Interviewer: The target is a DUF1273 domain-containing protein from Eubacteriales.

Target sequence: MGDKICCFAGHRTLPADKISHILKRLHEEIEKQIQSGITTFISGGALGFDQMAAAFIAAKKETGYAIDLILALPCRDQDARWDSKARNLYRYLLKSADEVVYVSDAYTVDCMKKRNRYMVDHSTHCICALLRN

Starting nanobody, numbered sequentially: QVQLQESGGGSVQAGGSLKLSCAASGRTGSMSAVGWFRQAPGQDREFVATIGRDGGAHYADSVKGRFTISRDNAKNTGYLQMNSLKPEDTAVYYCAAKIRSLGGGGRIQLYWGQGTQVTVSS

Every structure and outcome here is a computed prediction, not a laboratory measurement.

Does the G56N mutant, changed in CDR2, bind more tightly than the starting design?

Designer: Yes, it is predicted to bind more tightly. Glycine and asparagine both only graze target T63, so the contacts don't explain the gain. This mutant becomes the template.

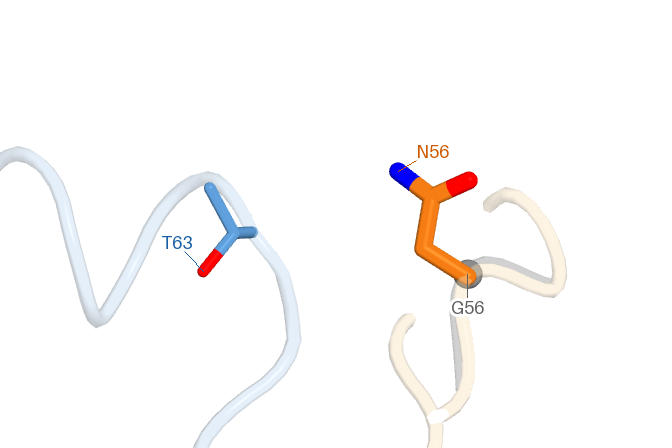
G56N beside target T63, with the old side chain gray, the new one orange and target residues blue. These views use one predicted model apiece and draw its polar contacts as dashes; only those that persist from model to model count as bonds in the text.

Interviewer: Does K98Y, in CDR3, reduce affinity?

Designer: Yes, predicted affinity falls sharply, and the mutant cannot be placed reliably. Although near the target's like-charged K61, binder K98 forms salt bridges with target D68 and D98, rests against A66 and I67, and hydrogen-bonds to the I67 backbone. Tyrosine is bulky and uncharged, and probably cannot satisfy that acidic pair.

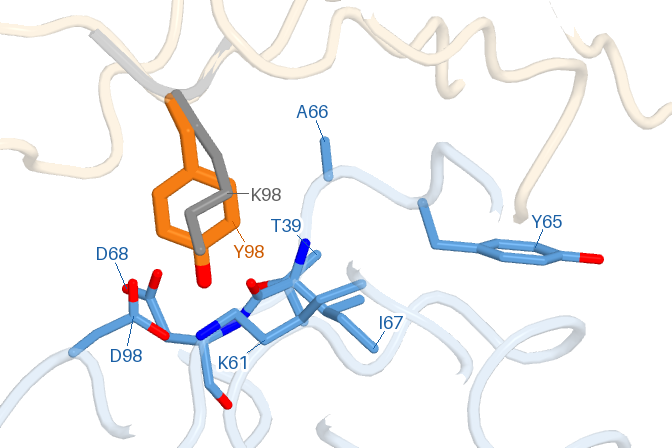
K98Y laid onto the template's pose, near target K61, I67, D68 and D98.

Interviewer: Is the nanobody a worse binder after G35R/T50F/I51M/R107M?

Designer: Yes, far worse in the prediction, with no dependable structure. In the template, CDR2's T50 hydrogen-bonds to the target backbone at G64 and A66, and CDR3's R107 to that at D98. Phenylalanine and methionine cannot donate those bonds. Binder G35 and I51 just brush target A66 and G64, and arginine at 35 may cause crowding, but no replacement is isolated.

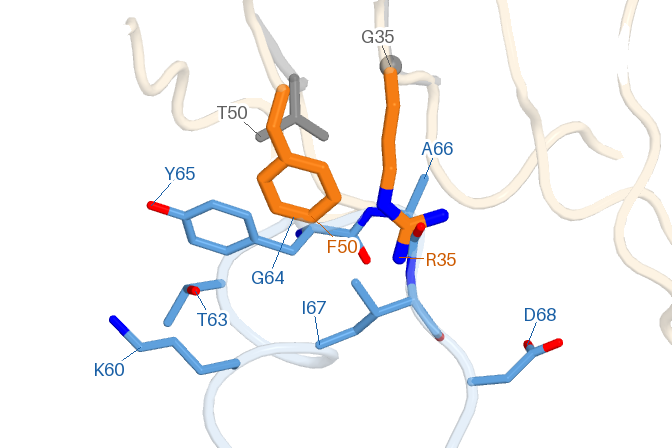
T50F and G35R laid onto the template's pose, along target T63 to D68.

Interviewer: Does G35P/T50D/K98R/L110R bind more tightly than the template?

Designer: No, it is expected to bind much less tightly. Binder R110 gains salt bridges with target D3 and D68, and P35 meets A66, which the glycine only skimmed. But D50 lacks threonine's bond to the target's G64 backbone, R98 keeps lysine's salt bridges while losing its hold on A66 and I67, and framework F47 leaves target Y65. Extra charge pairs apparently don't make up for a disturbed fit along this loop.

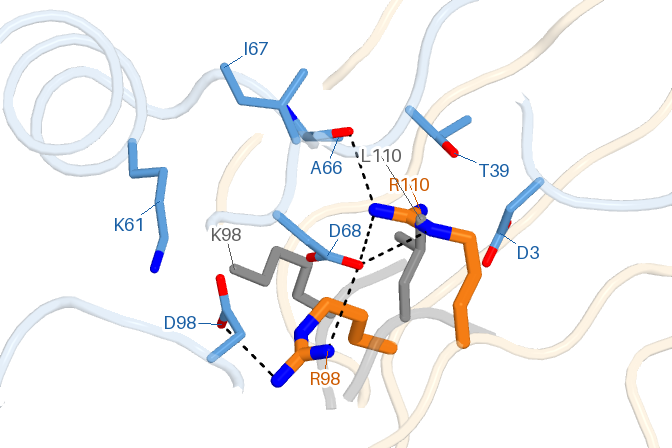
K98R and L110R with target D3, T39, A66, D68 and D98.

Interviewer: Does V34N/I51F/H58V/L110I lower affinity?

Designer: Yes, modelled affinity drops steeply and the pose becomes uncertain. CDR2's H58 lies against target T63 and Y65 and hydrogen-bonds to the T63 backbone, which a valine side chain cannot do. CDR3's L110 covers target T39 and A66, where isoleucine may fit differently. Binder V34 and I51 have little or no target contact, so replacing them might disturb the fold instead.

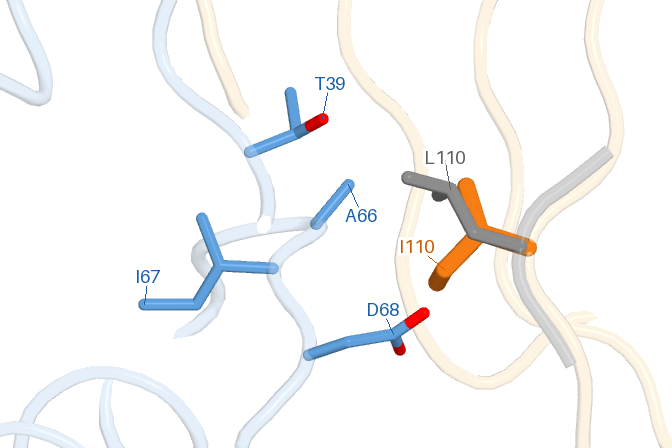
L110I laid onto the template's pose, beside target T39, A66, I67 and D68.

Interviewer: Does T50G/I51W/I108F/L110H make it a worse binder?

Designer: Yes, it is computed to bind far worse, without a trustworthy placement. Glycine removes the binder's T50 hydroxyl, and histidine makes the greasy L110 contact more polar. Large rings also replace binder I51 and I108, which only skirt target G64 and D98. Any of these could contribute.

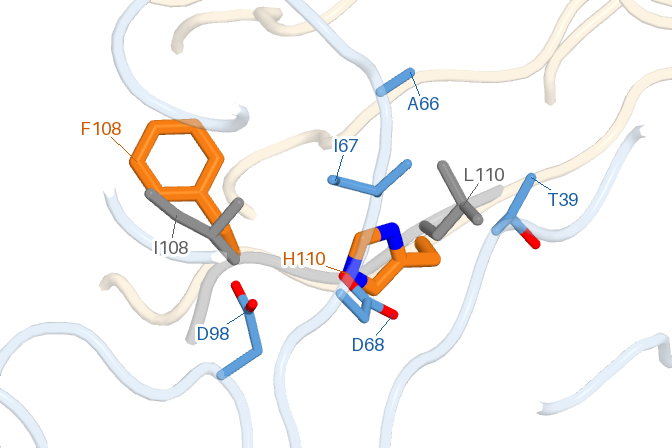
L110H and I108F laid onto the template's pose, near target T39, A66 and D98.

Interviewer: Does A33T, in CDR1, tighten binding?

Designer: No, predicted binding is much weaker. Alanine sits against target A66, while threonine reaches G64 and Y65 as well. Meanwhile binder F47 trades target Y65 for I34, and binder K98 loses contact with A66. I infer that the branched side chain takes up too much room and nudges the loop away from its other partners.

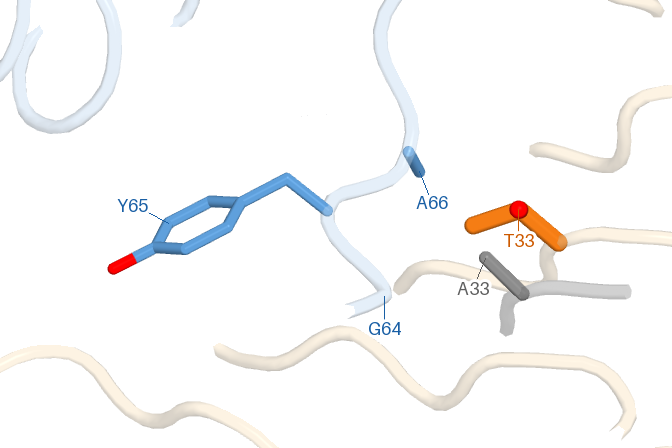
A33T against target G64, Y65 and A66.

Interviewer: Does G35V/T50S/N56F/Y59F cost affinity?

Designer: Yes, a great deal in the prediction, which finds no convincing pose. Serine keeps the hydroxyl of binder T50 but drops its methyl, and valine adds bulk near target A66. Binder N56 and Y59 only lightly touch target T63 and Q35. The cause stays unresolved.

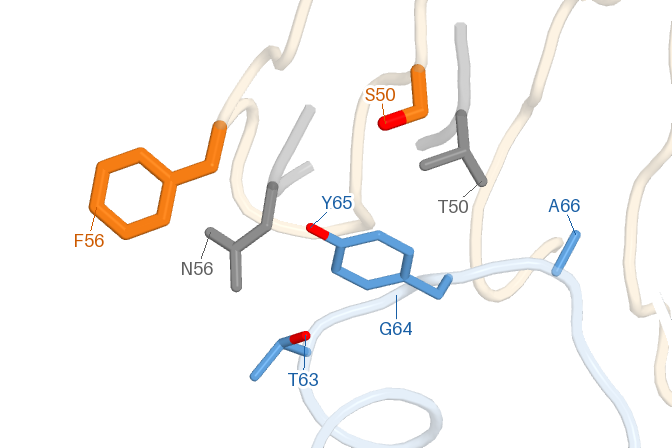
T50S and N56F with target T63, G64, Y65 and A66.

Interviewer: Is G52R/K98R/R107G/L110I a worse binder than the template?

Designer: Yes, it is modelled as far worse, and its position is unreliable. Arginine preserves the charge of binder K98 but changes its reach and shape. Another arginine replaces the tiny G52 beside target G64, R107 loses its hydrogen-bonding side chain, and L110 is reshaped. Crowding is plausible, though unproven.

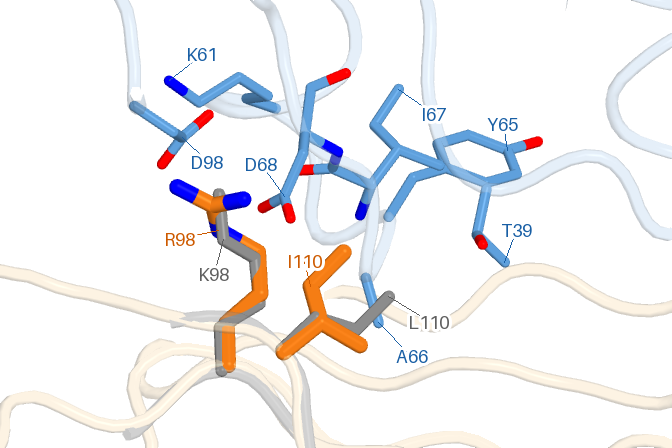
K98R and L110I laid onto the template's pose, near target T39, A66, D68 and D98.

Interviewer: Does A33L/G35S/R107G/L110R bind more tightly?

Designer: No, much less tightly by prediction, with no clear binding arrangement. Binder A33, G35 and L110 all border target A66, and all grow larger, while R107 is stripped away. A33T suggests leucine is too big at 33, but this mutant can't confirm it.

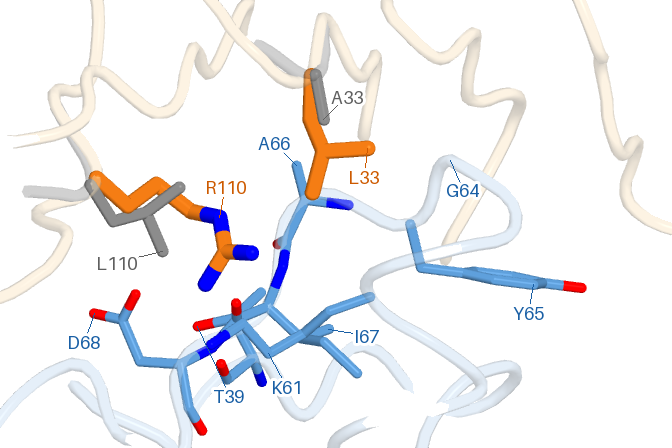
L110R and A33L laid onto the template's pose, near target T39 and G64 to D68.

Interviewer: Does R107E alone reduce affinity?

Designer: No, predicted affinity seems steady. Arginine's hydrogen bond to the target's D98 backbone disappears, and glutamate finds no lasting partner. That bond looks dispensable, so its loss probably doesn't explain the earlier drops. The template keeps R107.

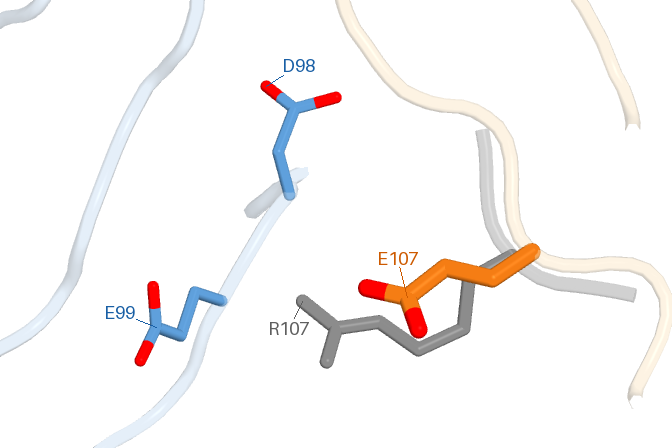
R107E near target D98 and E99.

Interviewer: Is the binder worse after R53W/D54G/I99V/G104N?

Designer: Yes, it is expected to bind far worse. None of these CDR2 and CDR3 positions touches the target consistently, before or after, so the contacts give no explanation. Altered loop shape is one possibility.

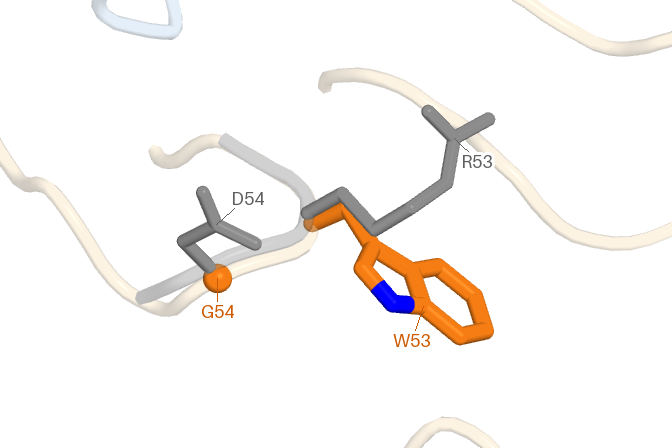
R53W and D54G, with no target residue close enough to draw.

Interviewer: Does T50S/N56H/R107D/L110V bind more tightly than the template?

Designer: No, computed binding is much weaker. Binder S50 still bonds to the target's G64 backbone but not to A66, and the shorter V110 leaves T39 and A66 for D68. Binder H56 still only grazes T63, D107 loses arginine's bond, and H58 gains one to Y65. The loosened grip around target A66 is a likely cause.

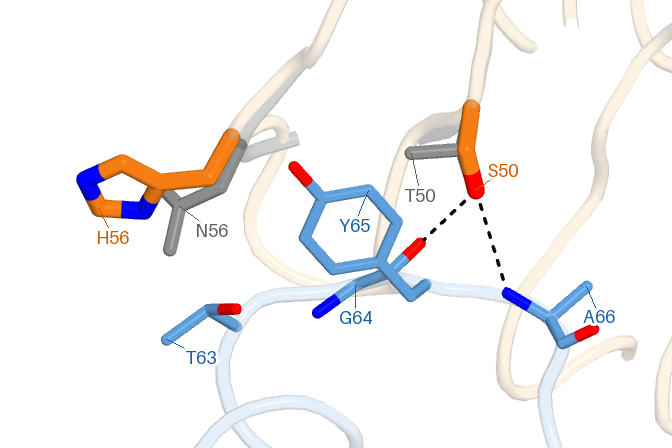
T50S and N56H beside target T63, G64, Y65 and A66.

Interviewer: Does S32Y/N56E/R100K/I108L lower affinity?

Designer: No, it seems about level in the prediction. Binder E56 leans more firmly on target T63, and T50 settles against G64, while K98 loses its packing with I67. Binder positions 32 and 100 stay off the target, and 108 still just brushes D98. These peripheral replacements appear tolerated together, and the template stays.

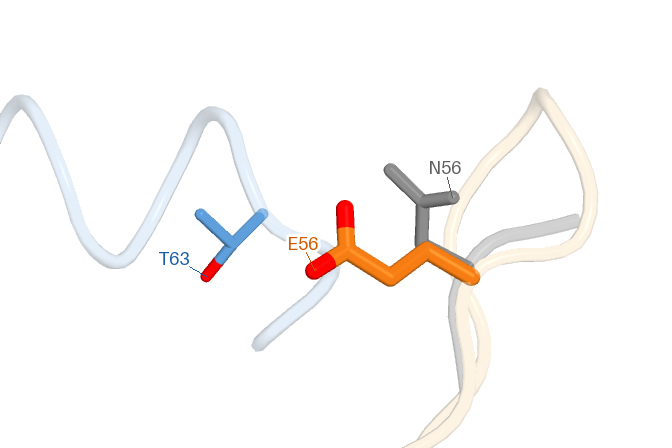
N56E beside target T63.

Interviewer: Is it a worse binder after S30D/S32P/G104L/Q109G?

Designer: No, it is predicted to bind better, and becomes the template. None of these CDR1 and CDR3 positions holds a target contact, before or after. Elsewhere, binder L110 gains target D68, and W112 loses M1. Proline may stiffen CDR1 and glycine may let CDR3 settle, but the contacts don't establish why, and no single replacement earns the credit.

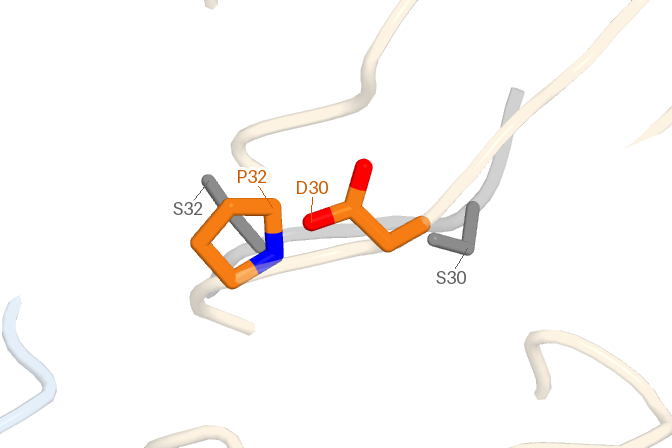
S30D and S32P, with no target residue near enough to draw.

Interviewer: Which design is best overall?

Designer: That one, carrying S30D/S32P/G56N/G104L/Q109G. It is predicted to bind far better than the start, with a confidently modelled interface.

Final sequence: QVQLQESGGGSVQAGGSLKLSCAASGRTGDMPAVGWFRQAPGQDREFVATIGRDGNAHYADSVKGRFTISRDNAKNTGYLQMNSLKPEDTAVYYCAAKIRSLGLGGRIGLYWGQGTQVTVSS

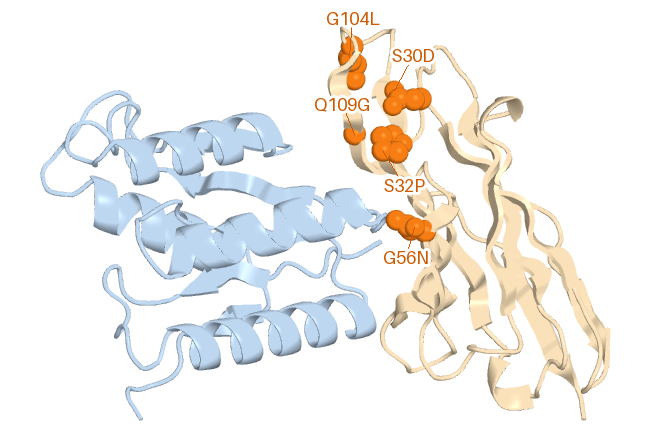
The final complex, target pale blue and binder pale orange, with side chains that differ from the start as orange spheres.

Interviewer: What does this target want from a binder?

Designer: The predictions favor a close fit along target T63 to D68. That means lysine at binder 98 to pair with target D68 and D98, and a small residue at 33 against A66. They also favor keeping T50 and H58 for hydrogen bonds to the target backbone, L110 for nonpolar contact with A66, and glycine at 35, though these were only replaced in combinations.

The framework contributes through residues that were never varied. Binder F47 lies against target Q35 and Y65 and pairs its backbone with Q35, F37 and W112 cover T39, and R45 and Y94 meet M1, with R45 also bonding to the G37 backbone.

Avoid bulk around target A66, an uncharged ring at binder 98, and trading a snug fit for extra salt bridges. Binder 107 tolerates a charge reversal. The predicted gains come from the rim and from loop positions off the target, but such replacements can also cost heavily, so each needs checking.